Shaping a minibinder against serine O-acetyltransferase

A tryptophan, the only one in the target chain, sits in a helical stretch rich in phenylalanine, leucine and lysine. That stretch is our site, on a bacterial serine O-acetyltransferase, and the binder is a helical protein of 78 residues. All structures and outcomes here are computed rather than measured, so real binding may differ.

Target: MKRFLRVLFKSFFLKKTRRECWVYLFFIFKLRKNKSKLQEFILMKIIDILSVKYTIEIGKDVIIEGIVDMPHKQDIVIGNNCRIGKNCKIYQGVTLGQNKGGYPTIKDNVIIYPGAKVIGNITVGNNVIIGANAVVVKDVADNQIVAGVPAKVIGENSNEQEFY

Starting binder: SKREKLKKLIRKIIKQIRKLAEKLPEEPQEQFREVFELIEELTEFEPEAAFAILEIVGEYLIEYREEIEALIRANAAQ

Predicted structure:
């Protein structure tokens, strides 16, 4: 944990507001696993701070498995019960939203470019890239690049660029 | 520096709250311990955000003051 935090410190050192947002997301990650009255109170206040200060909406029972990088941190909605894997990047204007009571599961090493909408009880596989303003309403297999409205596969993600 | 002064303030406040928390039953005491460990770890990374979270702990103490005081009295009576 301390070594992991040191690596992240170097990554975020130059952008203070991005570091602050990361700390709040890190607390959500840590506290959602060990609920208590105090921890729930802290979580509720942190979610309110994210909403008010950064325009980031985090829904009820969201599970984040590791650090989520939000380069431009604004106007992001992560709906109730969404799951987000490790080492994901989510740009501004992204919505992970409900359809008919189902919420997205985002696997590991996913990049979601600005304005994309990922909707419903679907799974976005490992190492997926979702193009800007895409509307994703169906499962996306590992290593795919998808774009458009509705989103379609347009390519595959390279191992050398994304996963070393 | 301003950053180092803030870190010292955070540690001082945690020390004060920890003295209060030590009077609680084990389960609430453990809850505070877990939160303080996270705040202390984050203090080295981003002390301003760590301080904001510490302020939320303070809000909790004010909001639930009567319940916390009752727990302390009950624990002392054992």
């Amino acid at each position: 944990m301390k070594r992991f935090l040191r690596v992240l410190f170097k990554s975020f050192f130059l952008k203070k507001t991005r570091r602050e947002c990361w700390v709040y997301l890190f607390f959500i990650f840590k506290l959602r696993k060990n609920k208590s009255k105090l921890q729930e109170f802290i979580l509720m206040k942190i979610i309110d701070i994210l909403s008010v200060k950064y325009t980031i909406e985090i829904g009820k029972d969201v599970i984040i498995e590791g650090i989520v990088d939000m380069p431009h941190k604004q106007d992001i909605v992560i709906g109730n019960n969404c799951r987000i894997g490790k080492n994901c990047k989510i740009y501004q204007g992204v919505t992970l939203g409900q359809n008919k009571g189902g919420y997205p599961t985002i696997k590991d090493n996913v990049i979601i470019y600005p304005g994309a909408k990922v909707i419903g009880n679907i799974t976005v596989g490992n190492n997926v890239i979702i193009g800007a303003n895409a509307v994703v309403v169906k499962d996306v297999a590992d290593n795919q690049i998808v774009a458009g409205v509705p989103a379609k596969v347009i390519g595959e993600n390279s191992n050398e660029q994304e996963f070393y | 520096s301003k950053r180092e002064k803030l870190k010292k303030l955070i540690r001082k406040i945690i020390k004060q709250i920890r003295k209060l928390a030590e009077k609680l039953p084990e389960e609430p005491q453990e809850q505070f311990r877990e939160v303080f460990e996270l705040i202390e770890e984050l203090t080295e990374f981003e002390p301003e955000a760590a301080f904001a979270i510490l302020e939320i702990v303070g809000e909790y103490l004010i909001e639930y003051r009567e319940e916390i005081e009752a727990l302390i009295r009950a624990n002392a009576a054992q």

Each design makes one swap in the binder and is compared with the baseline, the best design so far.

Q: Ile39, in the binder's second helix, grazes target Phe27. Is p.Ile39Arg worth pursuing for binding?

A: No, predicted binding is far worse. Arg39 finds no steady partner, and the binder sits differently. A long, charged side chain may disrupt the packing that positions this helix.

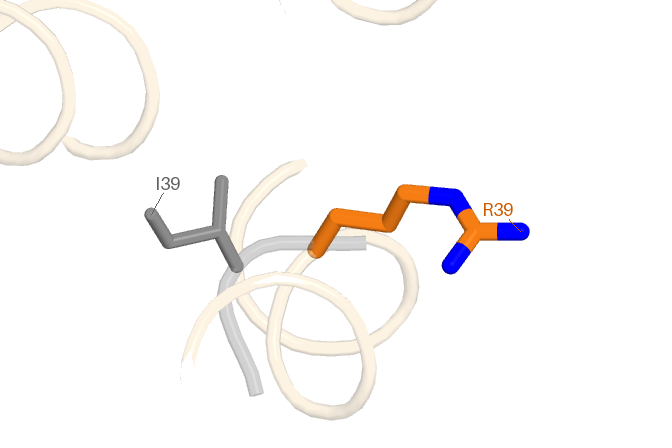
The p.Ile39Arg swap, with the old binder laid onto the new pose, old side chain gray and new orange; target residues, blue in close-ups, are too distant to draw. The close-ups each come from a single predicted structure, whose polar contacts are dashed; the text counts only contacts that most of the models share.

Q: Tyr60, in the third helix, rests against target Lys37, Leu38 and Phe41. Does p.Tyr60Asp leave binding unchanged?

A: No, predicted binding drops steeply, and the binder has no reliable placement. A short carboxylate presumably cannot cover this greasy patch as a ring does.

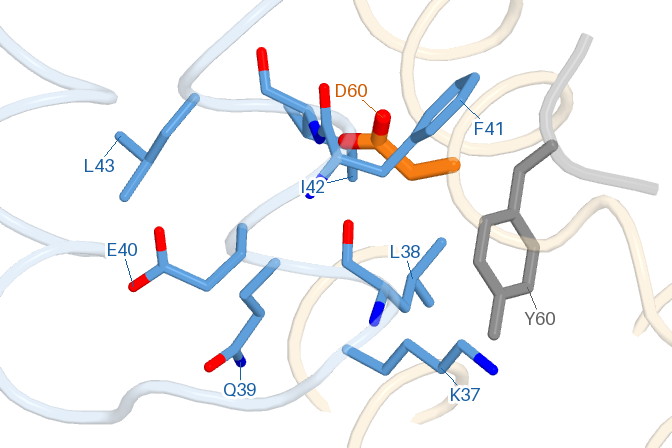
The p.Tyr60Asp variant on the baseline pose, near target Lys37, Leu38 and Phe41.

Q: Leu71, further along that helix, makes no lasting target contact. Will the target be bound less tightly after p.Leu71Ala?

A: No, it is expected to be held about equally tightly. Ala71 also stays clear, so the lost bulk probably matters little. The baseline stands.

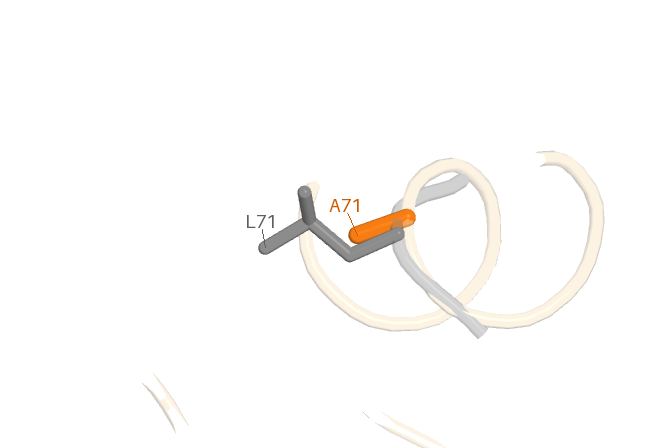
The p.Leu71Ala swap, with no target residue close enough to draw.

Q: Return to Tyr60 and its partners, target Lys37, Leu38 and Phe41. Is p.Tyr60Arg worth pursuing?

A: No, modelled binding is much weaker, with no dependable pose. Arginine has length but lacks an aromatic ring, and its charge may clash with Lys37.

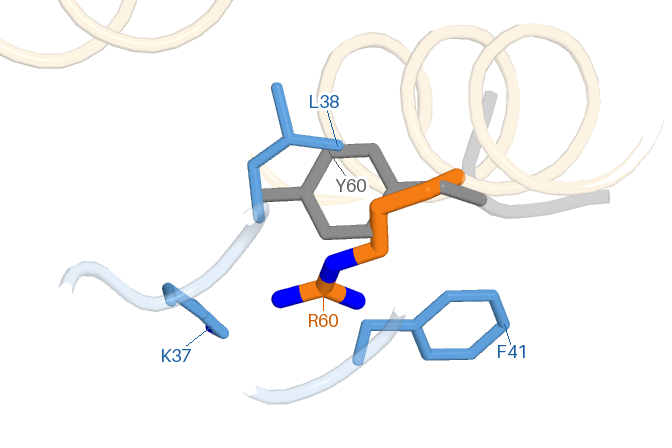
The p.Tyr60Arg variant on the baseline pose, beside target Lys37, Leu38 and Phe41.

Q: Glu46, in a binder loop, forms a salt bridge with target Arg19 and touches Val23. Does p.Glu46Ala leave binding unchanged?

A: No, predicted binding goes up, and this design becomes the baseline. Ala46 holds no steady contact, but the binder shifts. Its Leu38 trades target Phe27 and Lys30 for Ile28 and Phe29, its Leu42 leaves Phe26, and its Ala52 meets Trp22. The salt bridge may have favored a poorer overall fit.

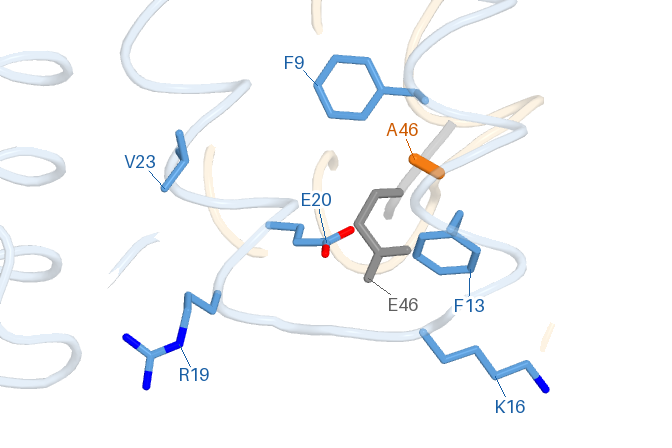
The p.Glu46Ala swap, with target Lys16, Arg19, Glu20 and Val23.

Q: In this baseline, Tyr60 still lies on target Lys37, Leu38 and Phe41. Will the target be bound less tightly after p.Tyr60Asp here?

A: Yes, far less tightly in the prediction, again without a trustworthy pose. The shifted binder apparently depends on the ring too.

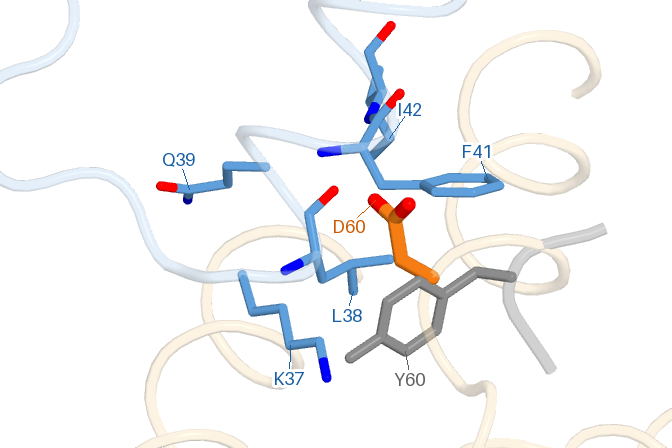
The p.Tyr60Asp variant on the current baseline pose, near target Lys37, Leu38 and Phe41.

Q: Glu41, in the second helix, now has no steady target partner. Is p.Glu41Trp worth pursuing?

A: Not for binding, which is computed to be about the same, so the swap is not kept. Trp41 does lie against target Arg6, Phe9 and Lys10, but these possibly peripheral contacts bring no evident benefit.

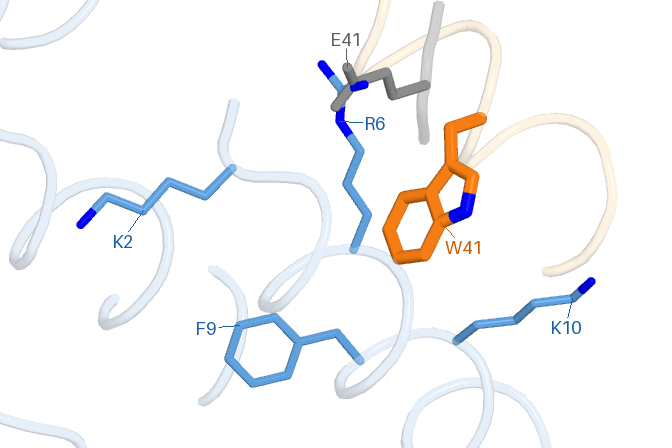
The p.Glu41Trp swap, with target Arg6, Phe9 and Lys10.

Q: Val35, also in the second helix, nestles against target Leu38 and Ile42. Does p.Val35Ile leave binding unchanged?

A: No, predicted binding goes down. Ile35 keeps both partners and adds Leu31, yet the pose shifts: binder Leu38 loses target Ile28, and binder Ile53 loses target Ile42. Extra bulk seems to displace neighboring packing.

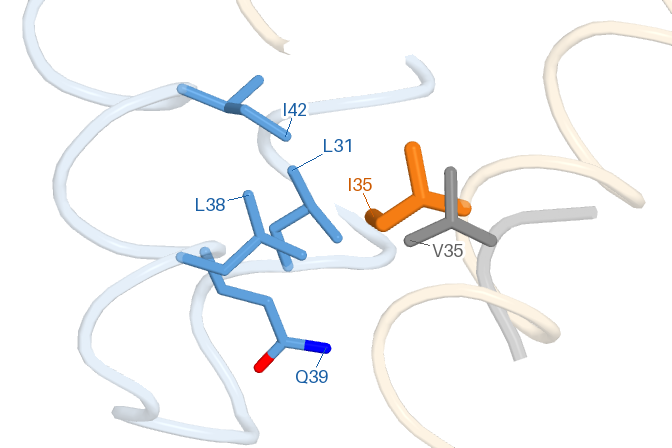
The p.Val35Ile swap, with target Leu31, Leu38, Gln39 and Ile42.

Q: Consider Tyr60 on target Lys37, Leu38 and Phe41. Will the target be bound less tightly after p.Tyr60Gln?

A: Yes, the expected loss is large, and the binder's placement is uncertain. Glutamine is neutral, so charge alone is unlikely to explain the losses here.

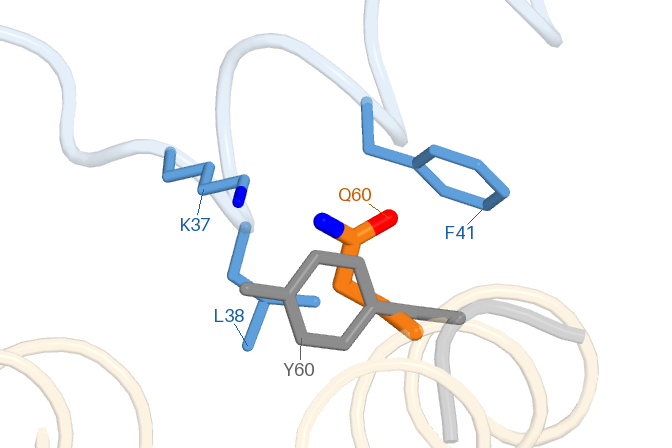
The p.Tyr60Gln variant on the baseline pose, beside target Lys37, Leu38 and Phe41.

Q: One helical turn along, Tyr64 leans on target Lys37 and Phe41. Is p.Tyr64Asp worth pursuing?

A: No, it is predicted to bind much worse. Asp64 keeps neither partner, and the binder moves, its Leu42 gaining target Phe13 while its Leu38 loses Ile28. Covering the phenyl ring and lysine's hydrocarbon stem probably matters more than offering a negative charge.

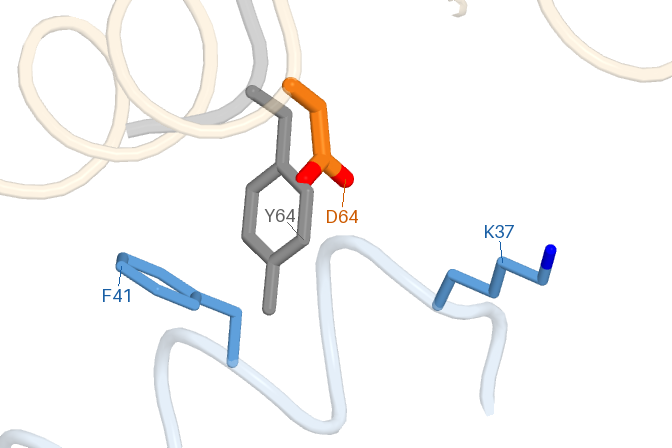
The p.Tyr64Asp swap, with target Lys37 and Phe41.

Q: Phe45, in the second helix, has no lasting target contact in this baseline. Does p.Phe45Glu leave binding unchanged?

A: No, computed binding falls. Glu45 finds no partner either, but the pose shifts, and binder Leu38, Ile53 and Ile56 lose target Ile28, Ile42 and Trp22, respectively. The contacts do not reveal why it moves.

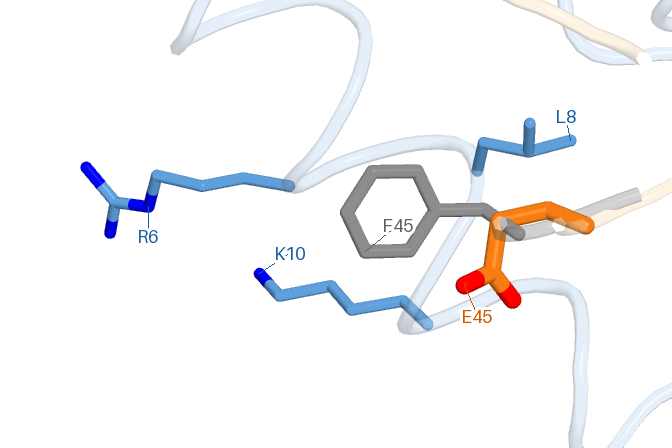
The p.Phe45Glu swap, with target Arg6, Leu8 and Lys10.

Q: Binder Leu42 just brushes target Leu25. Will the target be bound less tightly after p.Leu42Val?

A: No, about equally tightly in the model, and the baseline stays. Val42 meets target Val23, Phe26 and Phe27. Binder Leu38 swings from Ile28 and Phe29 to Phe26, Phe27 and Lys30, while binder Ala52 leaves Trp22. One set of greasy contacts seems to replace another.

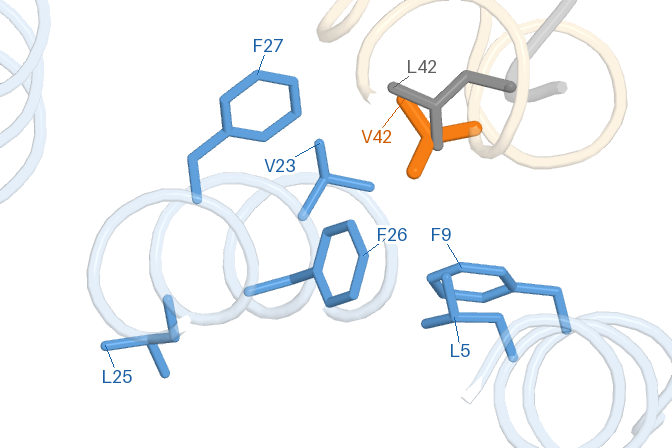
The p.Leu42Val swap, with target Val23, Leu25, Phe26 and Phe27.

Q: Take Tyr60, still against target Lys37, Leu38 and Phe41. Is p.Tyr60Met worth pursuing?

A: No, predicted binding is far poorer, and no convincing pose emerges. Methionine is hydrophobic but flexible, which suggests that the broad, rigid ring is what matters.

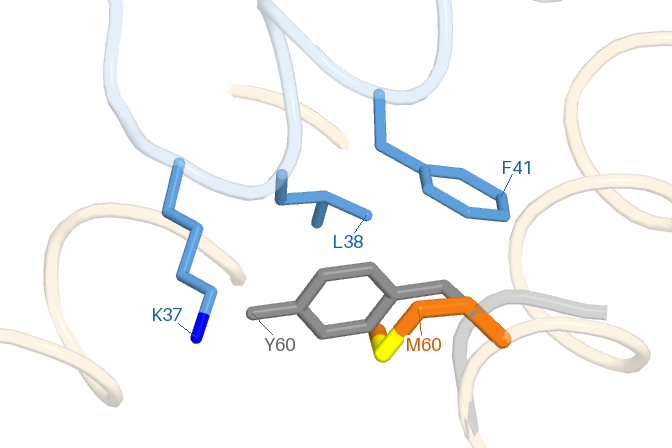
The p.Tyr60Met variant on the baseline pose, beside target Lys37, Leu38 and Phe41.

Q: Recall that Val35 touches target Leu38 and Ile42. Does p.Val35Tyr leave binding unchanged?

A: No, modelled binding declines sharply. Tyr35 keeps those partners, adds Phe29 and Gln39, and hydrogen bonds to Gln39, including its backbone. However, binder Glu34 switches its hydrogen bond from Gln39 to target Asn34, and binder Ile53 loses target Ile42. As with isoleucine, a larger residue appears to crowd its neighbors.

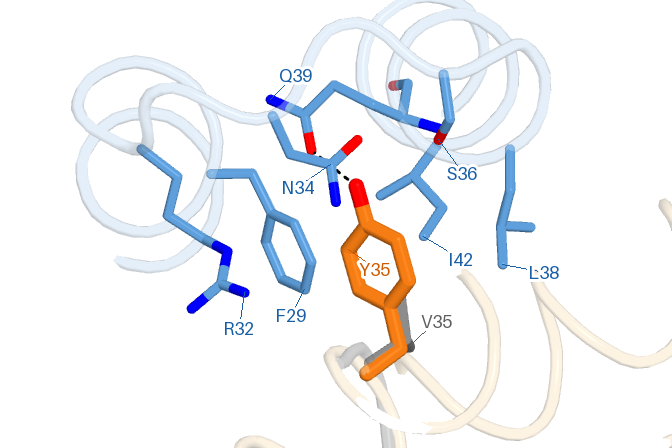
The p.Val35Tyr swap, with the old binder laid onto the new pose, near target Phe29, Leu38, Gln39 and Ile42.

Q: Ala49, in the third helix, only skims target Cys21 and Leu25. Will the target be bound less tightly after p.Ala49Leu?

A: No, it is predicted to be bound more tightly, and this becomes the baseline, retaining Ala46. Leu49 settles against target Phe13, Trp22 and Leu25. As the pose shifts, binder Ile53 leaves target Ile42 and takes over Trp22 from binder Ile56, while binder Leu38 loses Ile28. Leucine likely fills a hydrophobic space that alanine left open.

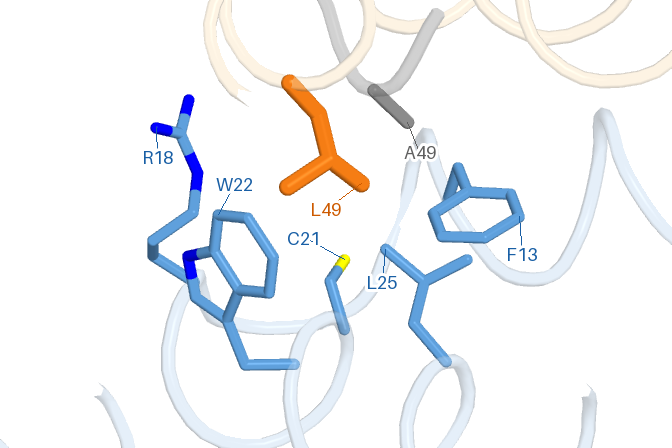
The p.Ala49Leu swap, with target Phe13, Cys21, Trp22 and Leu25.

Q: Binder Phe45 now rests on target Lys10. Is p.Phe45Gln worth pursuing?

A: Not for binding, which is expected to stay about level, so Phe45 remains. Gln45 touches target Phe13 and Leu14 and hydrogen bonds to the Phe13 backbone, perhaps offsetting the lost ring. Glutamate was tried on another baseline, so we cannot pin their difference on charge.

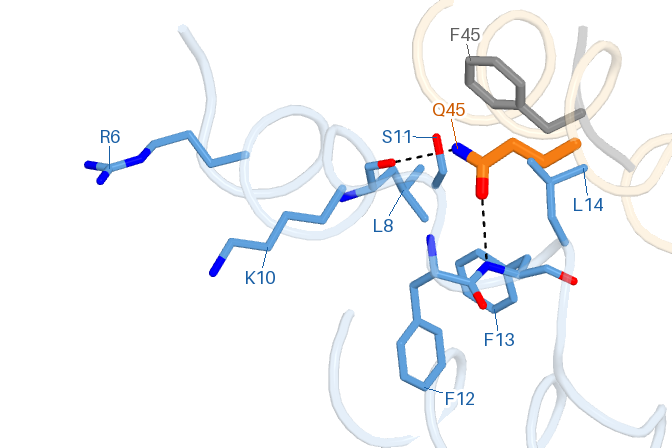
The p.Phe45Gln swap, with target Lys10, Phe13 and Leu14.

Q: Ile62, within the third helix, has no steady contact with the target. Does p.Ile62Pro leave binding unchanged?

A: No, predicted binding falls heavily. Pro62 has no partner either. Binder Glu41 gains target Arg6, but binder Tyr64 loses Lys37 and Phe41, and binder Glu67 loses its salt bridge to Lys37. Proline lacks a backbone amide hydrogen and probably distorts the helix presenting Tyr64 and Glu67.

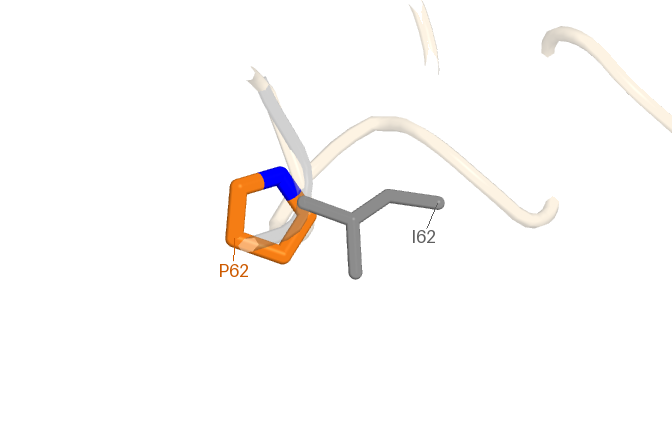
The p.Ile62Pro swap, with no target residue close enough to draw.

The best design overall is p.Glu46Ala/p.Ala49Leu, confidently modelled and predicted to bind far better than the start.

Final binder: SKREKLKKLIRKIIKQIRKLAEKLPEEPQEQFREVFELIEELTEFAPELAFAILEIVGEYLIEYREEIEALIRANAAQ

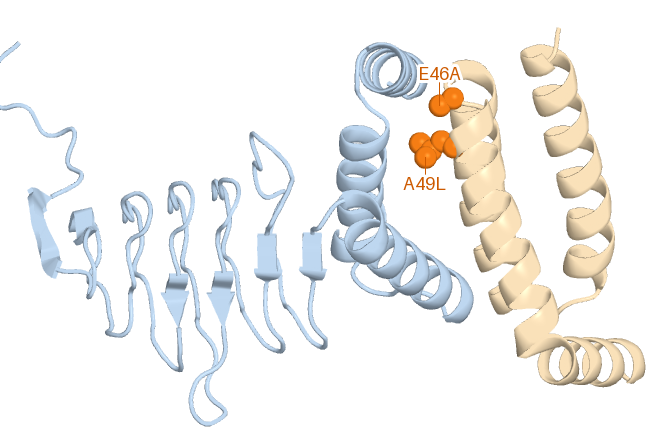
The final complex, target pale blue and binder pale orange, with Ala46 and Leu49 as orange spheres.

What does this target want? The predictions favor an unbroken third helix with a largely hydrophobic face. Binder Tyr60 and Tyr64 supply rings against target Lys37 and Phe41, while Leu49, Ala52 and Ile53 gather around target Trp22. Binder Ile56 covers target Phe41, Ile42 and Lys45. Binder Glu59 and Glu67 pair with Lys45 and Lys37, although neither was itself swapped.

Elsewhere in the binder, the predictions favor a compact valine at 35, against target Leu38 and Ile42, and alanine over glutamate at 46. Positions 41, 42 and 71 tolerate the swaps tried, and 45 accepts glutamine. The changes to avoid are removing either tyrosine ring, enlarging 35, and placing arginine at 39, glutamate at 45 or proline at 62. Extra contacts appear to help only when the whole interface fits better.